The target is a head-tail connector protein from Latilactobacillus, or possibly one domain of it. The binder, a 122-residue nanobody, sits on a largely helical surface with exposed hydrophobic side chains. Every structure and binding outcome here is a computer prediction, and none is a laboratory measurement.

Target sequence: MADERIAEILETVKMNLRIDWKDDDGLIKHKIKRSFKYFETITGATLDFDDDSAELELLLERVRYDWNNALDDFEVNFKREIFALIMTKAVEAEPNGED

Starting nanobody: QVQLVESGGGLVQPGGSLRLSCAASGFTFSPNIMGWYRQAPGKQRELVARFSSDGLTAYADSVKGRFTISGDNAKNTVYLQMNSLKPEDTAVYYCNAEWVILGGDPAVYSYWGQGTQVTVSS

Numbering runs sequentially along each chain, rather than by an antibody scheme. At the start, CDR1 and CDR2 gather around target F83 and M87, while CDR3 reaches target Y38, T41, I42 and E75. Each mutant is built from, and compared with, the best design so far: the incumbent. All mutations are in the nanobody.

Q: Is the mutant with L56S, V100F, P106A and V108M predicted to bind less well than the starting design?

A: Yes, far less well, and no reliable pose emerges. L56 covered target F83 and M87, while V100, P106 and V108 all touched target I42. Shrinking two of these side chains and enlarging two may spoil the fit, though no single mutation can be blamed.

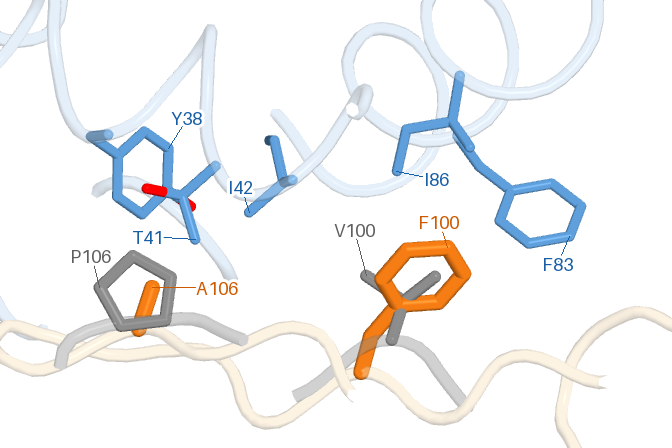
P106A and V100F near target Y38, I42 and F83, with old side chains in gray, new ones in orange and target residues in blue. In every panel, a dashed line is a polar contact in that particular model; a bond that most other predictions lack is treated as absent in the text.

Q: With S52A, G104R and P106E, would the modelled binder hold on more firmly?

A: Yes, more firmly, and this mutant becomes the incumbent. In CDR3, E106 keeps proline's packing against target Y38, T41 and I42 and adds a salt bridge to R34. Position 104 had no stable contact, but as arginine it pairs with target D72 and makes a backbone hydrogen bond to R34. A52 touches target M87 as serine did, and binder L102 gains target I82. The new charge pairs plausibly help.

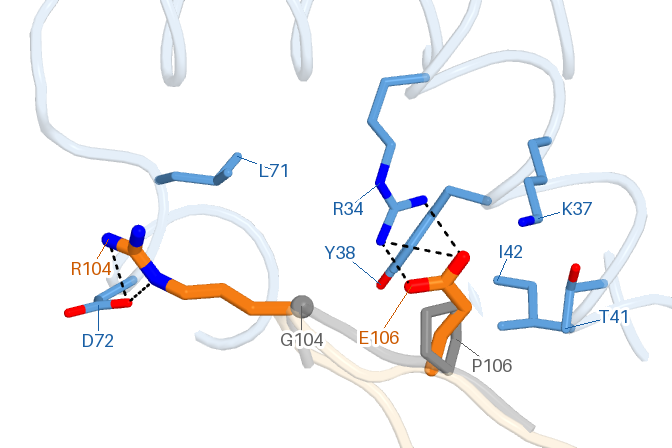
P106E and G104R with target R34, Y38, I42 and D72.

Q: Would N32M with T57R count as affinity-maturing?

A: No, the pair erodes predicted affinity and is dropped. Position 32 in CDR1 lies against target F83 either way, and position 57 in CDR2 still only grazes target M87. The contacts don't explain the loss.

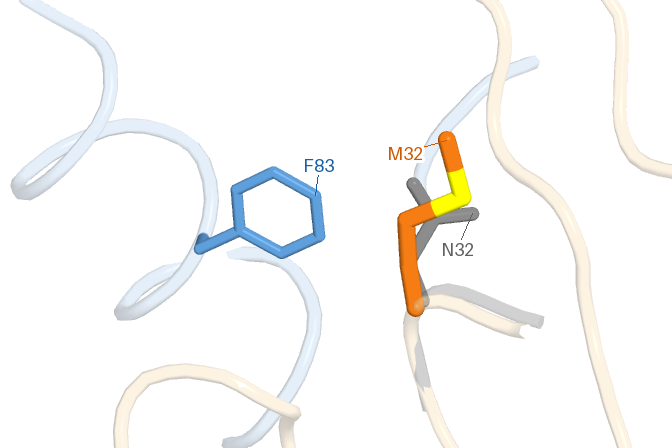
N32M beside target F83.

Q: Tell me whether A58N with E106P affects binding.

A: It seems to: predicted binding weakens, so the incumbent stays. In CDR2, N58 trades packing on target M87 for a hydrogen bond to its backbone. Proline preserves the packing at 106 but has no charge to offer target R34. Binder R104 also loses its bond to R34, and V100 loses target I42. Letting go of R34 is a likely cost.

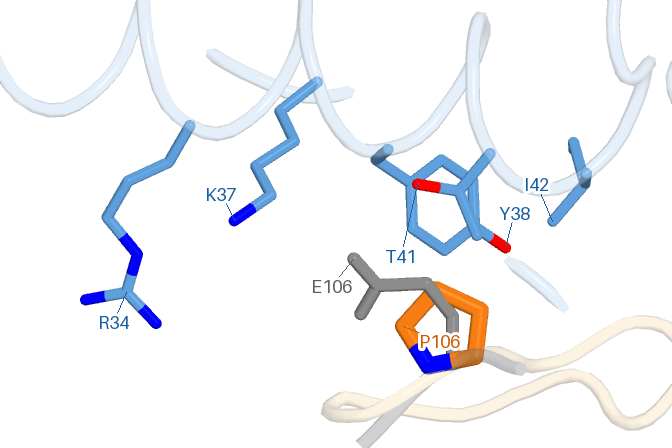
E106P with target R34, Y38, T41 and I42.

Q: Does the mutant with L56F, L102Y, R104H and A107I bind less well than the incumbent?

A: Yes, far less well by prediction, with no convincing placement. L56 rested on target F83, L102 nestled among target I42, E75 and I82, and A107 brushed target T41. Bulkier replacements may crowd these spots, and histidine is a shorter, mostly neutral substitute for the arginine that reached target D72.

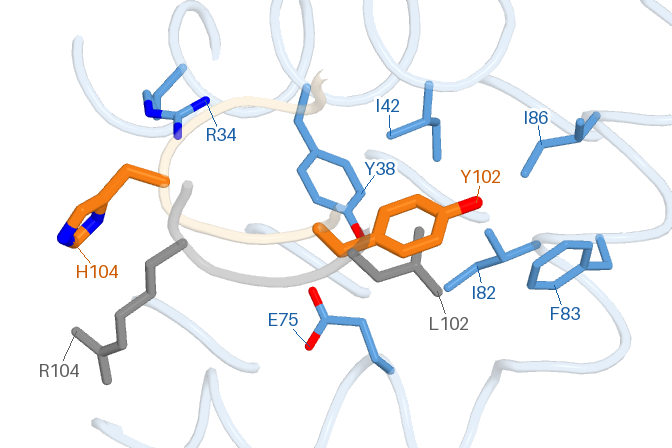
L102Y and R104H laid onto the incumbent's pose, near target R34, I42, E75 and I82.

Q: Had A52P and L102I been made, would the binder grip more firmly?

A: No, the predicted grip is much weaker, and the pose is uncertain. Proline could distort CDR2 where alanine met target M87. Isoleucine branches closer to the backbone than leucine and might fit poorly between target I42 and I82.

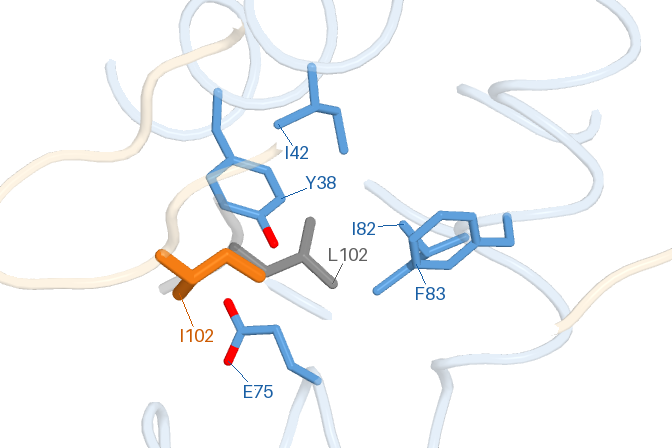
L102I overlaid on the incumbent's pose, among target I42, E75 and I82.

Q: Do I33Q, R50K, F51T and L56Y together mature affinity?

A: No, they sharply erode computed affinity and leave no dependable pose. I33 packed against target F83 and M87, a greasy setting for polar glutamine. R50 lay along target M87 and A90 and bonded to the I86 backbone, which lysine may not reproduce. F51 only skimmed target M87, and L56 touched F83. The damage could come from any of the four.

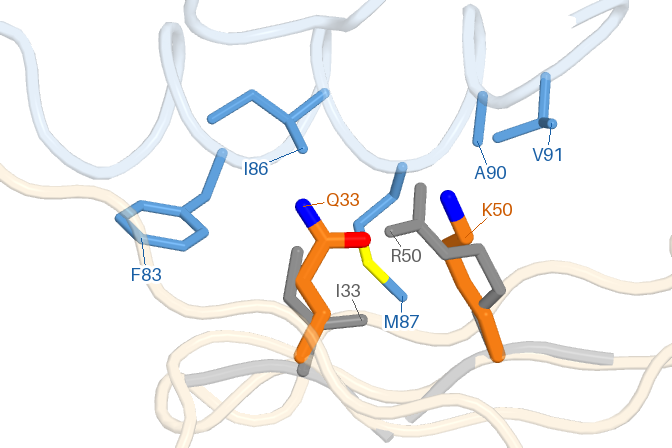
R50K and I33Q placed on the incumbent's pose, near target F83, I86, M87 and A90.

Q: Tell me whether F51Y with L56Q changes how the nanobody binds.

A: It seems to: modelled binding improves, giving a new incumbent. Q56 gives up leucine's contact with target F83, packs against R80 and A84, and hydrogen-bonds to the R80 backbone. Nearby, binder D54 gains a salt bridge to R80. Y51 hardly touches target M87, as before, so glutamine's reach and polar tip are the likelier explanation, though the two are not tested apart.

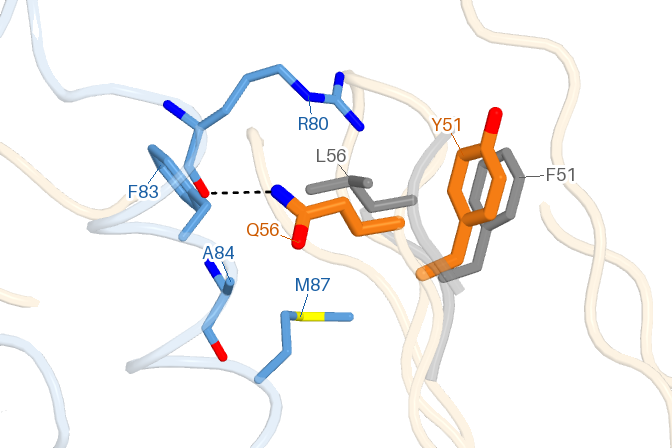
L56Q and F51Y with target R80, F83, A84 and M87.

Q: Is the R50L, E106L mutant expected to bind less well?

A: Yes, less well, and it is set aside. L50 keeps target M87 but misses A90, while L106 keeps its packing but cannot pair with target R34. Binder I33 and V100 pick up target I86, but I33 loses M87 and L102 loses I42 and I82. Hydrophobic bulk alone appears a poor replacement for these charged side chains.

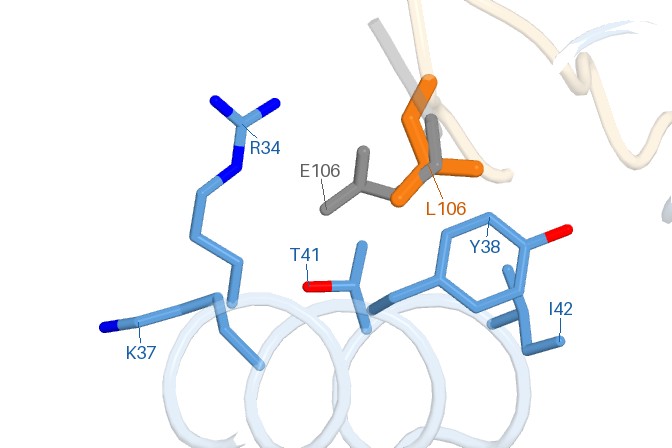
E106L beside target R34, Y38, T41 and I42.

Q: Would N32D, A58V and S110T give a firmer hold?

A: No, the computed hold is far looser, so the incumbent stands. D32 still meets target F83, V58 still meets M87, and position 110 in CDR3 remains without a stable partner. Binder V100 gains target I86, but I33 loses F83, and both L47 and R50 lose A90. These shifts hardly explain so large a drop.

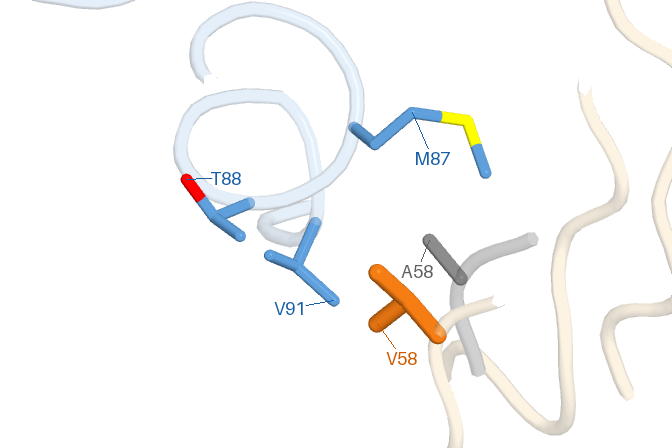
A58V with target M87, T88 and V91.

Q: Would R50T, D54A, V100I and V108P be an affinity-maturing set?

A: No, predicted affinity falls steeply and the binder finds no trustworthy pose. Threonine lacks the length with which R50 spanned target M87 and A90, and alanine cannot keep D54's salt bridge to target R80. The other two mutations reshape the CDR3 side chains covering target I42 and F83. Several supports are probably disturbed at once.

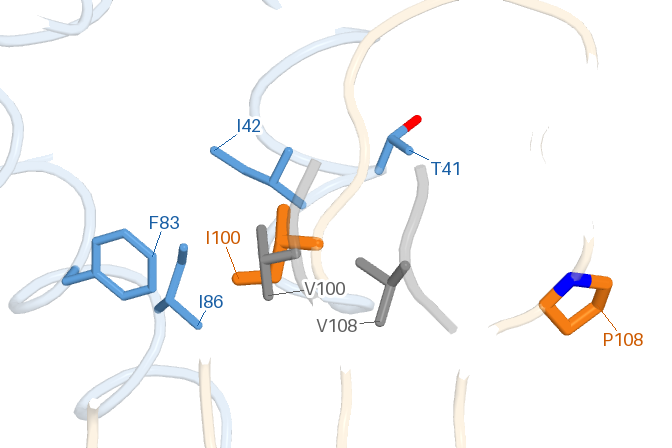
V100I and V108P superimposed on the incumbent's pose, near target T41, I42, F83 and I86.

Q: Tell me whether N32D, A58V, E98K and S110T together affect binding.

A: They seem to: predicted binding improves, and all four are carried forward. This mutant differs from the earlier N32D, A58V, S110T mutant only by E98K, so that charge reversal in CDR3 makes the difference in this background. E98 had no lasting contact and may have repelled target E92, whereas K98 forms a salt bridge with it.

D32 and V58 keep their partners, and T110 just reaches target E92. Binder R50 gains a bond to the target's M87 backbone. Binder I33 and V100 gain target I86 while releasing F83 and I42 respectively, and L47 loses A90.

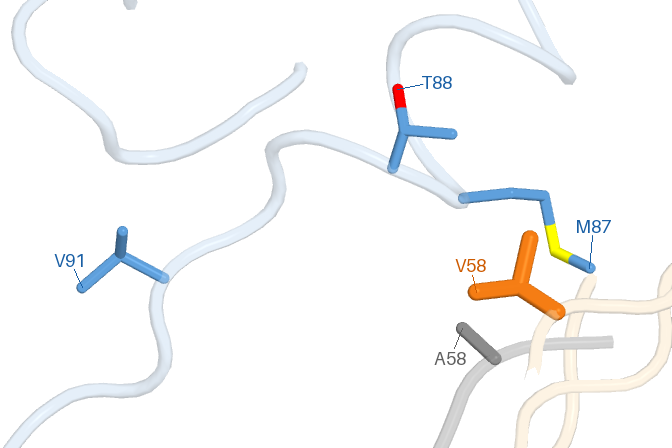
A58V alongside target M87, T88 and V91.

Q: Does the Q56L, K98R mutant bind less well than the incumbent?

A: Yes, less well in the model, and it is not kept. R98 retains the salt bridge to target E92, packs on I86 and bonds to the I42 and T43 backbones, while binder N96, V100 and T110 add contacts too. But L56, now against target A84 and M87, loses R80, as does binder D54. That loss may outweigh the gains.

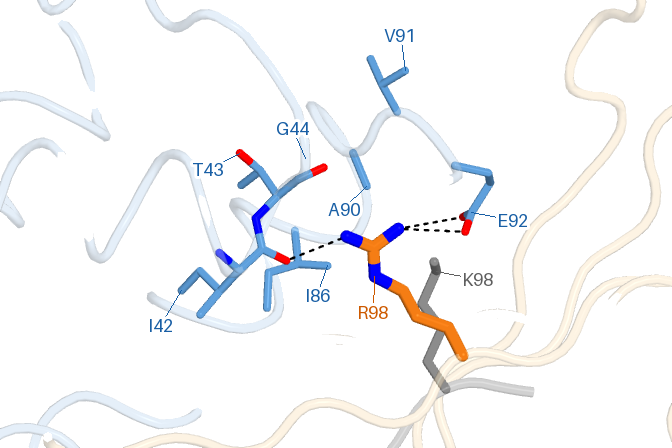
K98R with target I42, T43, I86 and E92.

Q: Had D32T, Y51T and Q56N been introduced, would the hold be firmer?

A: No, it is predicted to be much weaker, with no credible pose. Asparagine is one carbon shorter than glutamine and may fall short of target R80. D32 touched target F83, while Y51 scarcely met the target, so losing its ring might instead unsettle CDR2 itself.

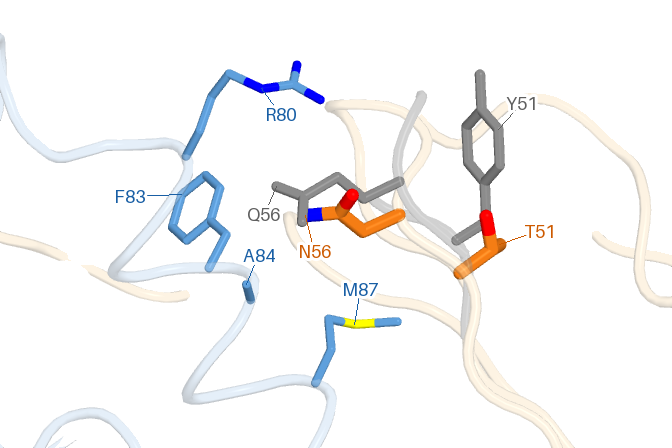
Q56N and Y51T laid over the incumbent's pose, near target R80, F83, A84 and M87.

Q: Are the reversions D32N, Y51F, Q56L and E106P affinity-maturing?

A: No, they erode modelled affinity and are discarded. Positions 32 and 51 keep their contacts, and binder I33 regains target F83. However, L56 keeps only target A84, P106 drops the R34 salt bridge, and binder R104 again loses its bond to R34. This fits the idea that target R34 and R80 are valuable anchors.

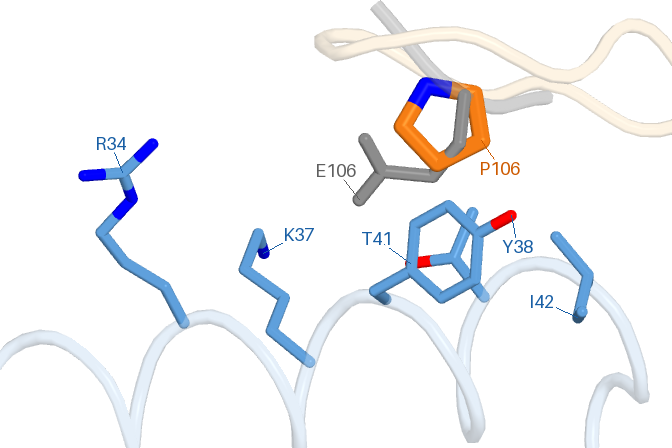
E106P near target R34, Y38, T41 and I42.

Q: Tell me whether R50S, Y51F, K98R and T110L affect binding.

A: They seem to: computed binding weakens greatly and the pose shifts. R50 bonded to the backbones of target M87 and A90 and paired with E92, but serine merely touches M87. R98 reaches target T43 and I86 without bridging to E92. F51 and L110 make only glancing contacts, and binder L102 loses target I42 and I82 despite new packing around T88. Losing both salt bridges to E92 probably contributes.

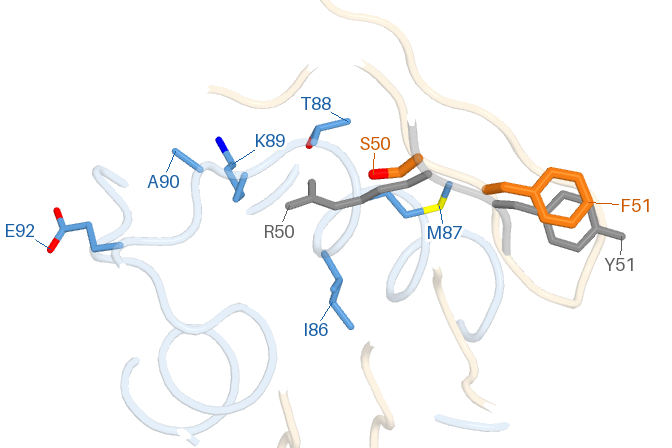
R50S and Y51F with target I86, M87, A90 and E92.

The best design overall carries N32D, F51Y, S52A, L56Q, A58V, E98K, G104R, P106E and S110T. It is predicted to bind far better than the start, with a confidently modelled interface.

Final nanobody: QVQLVESGGGLVQPGGSLRLSCAASGFTFSPDIMGWYRQAPGKQRELVARYASDGQTVYADSVKGRFTISGDNAKNTVYLQMNSLKPEDTAVYYCNAKWVILGRDEAVYTYWGQGTQVTVSS

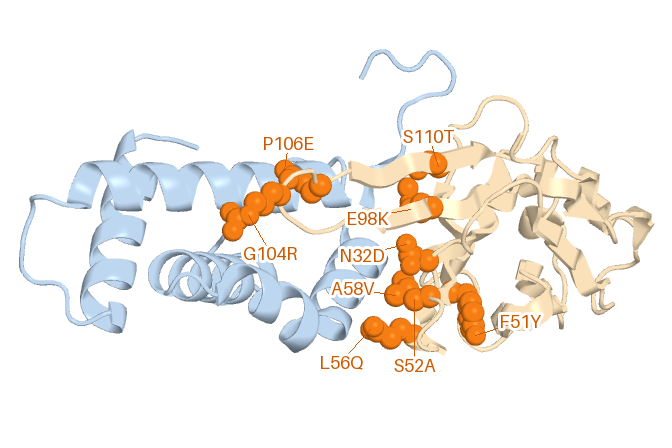
The final complex, with the target in pale blue, the binder in pale orange and side chains that differ from the start as orange spheres.

What does this target want? The predictions favor a hydrophobic center ringed by polar anchors. Binder I33, A52 and V58 cover target M87, V100 covers F83 and I86, and L102 and V108 cover I42, all with small or medium aliphatic side chains.

Around them, the models favor a glutamate at 106 that both packs and pairs with target R34, supported by the backbone of R104. Target R80 suits an acid at 54 and a long amide at 56. Target E92 suits long, positive side chains, R50 and K98, with framework Y37 and W112 alongside.

The predictions argue against an acid at 98, replacing R50, or trading Q56 or E106 for hydrophobic residues. Mutants that reshape the packing at 100, 102 or 108 also fare badly. Since mutations come in groups, most of these preferences are inferences, with E98K the best isolated.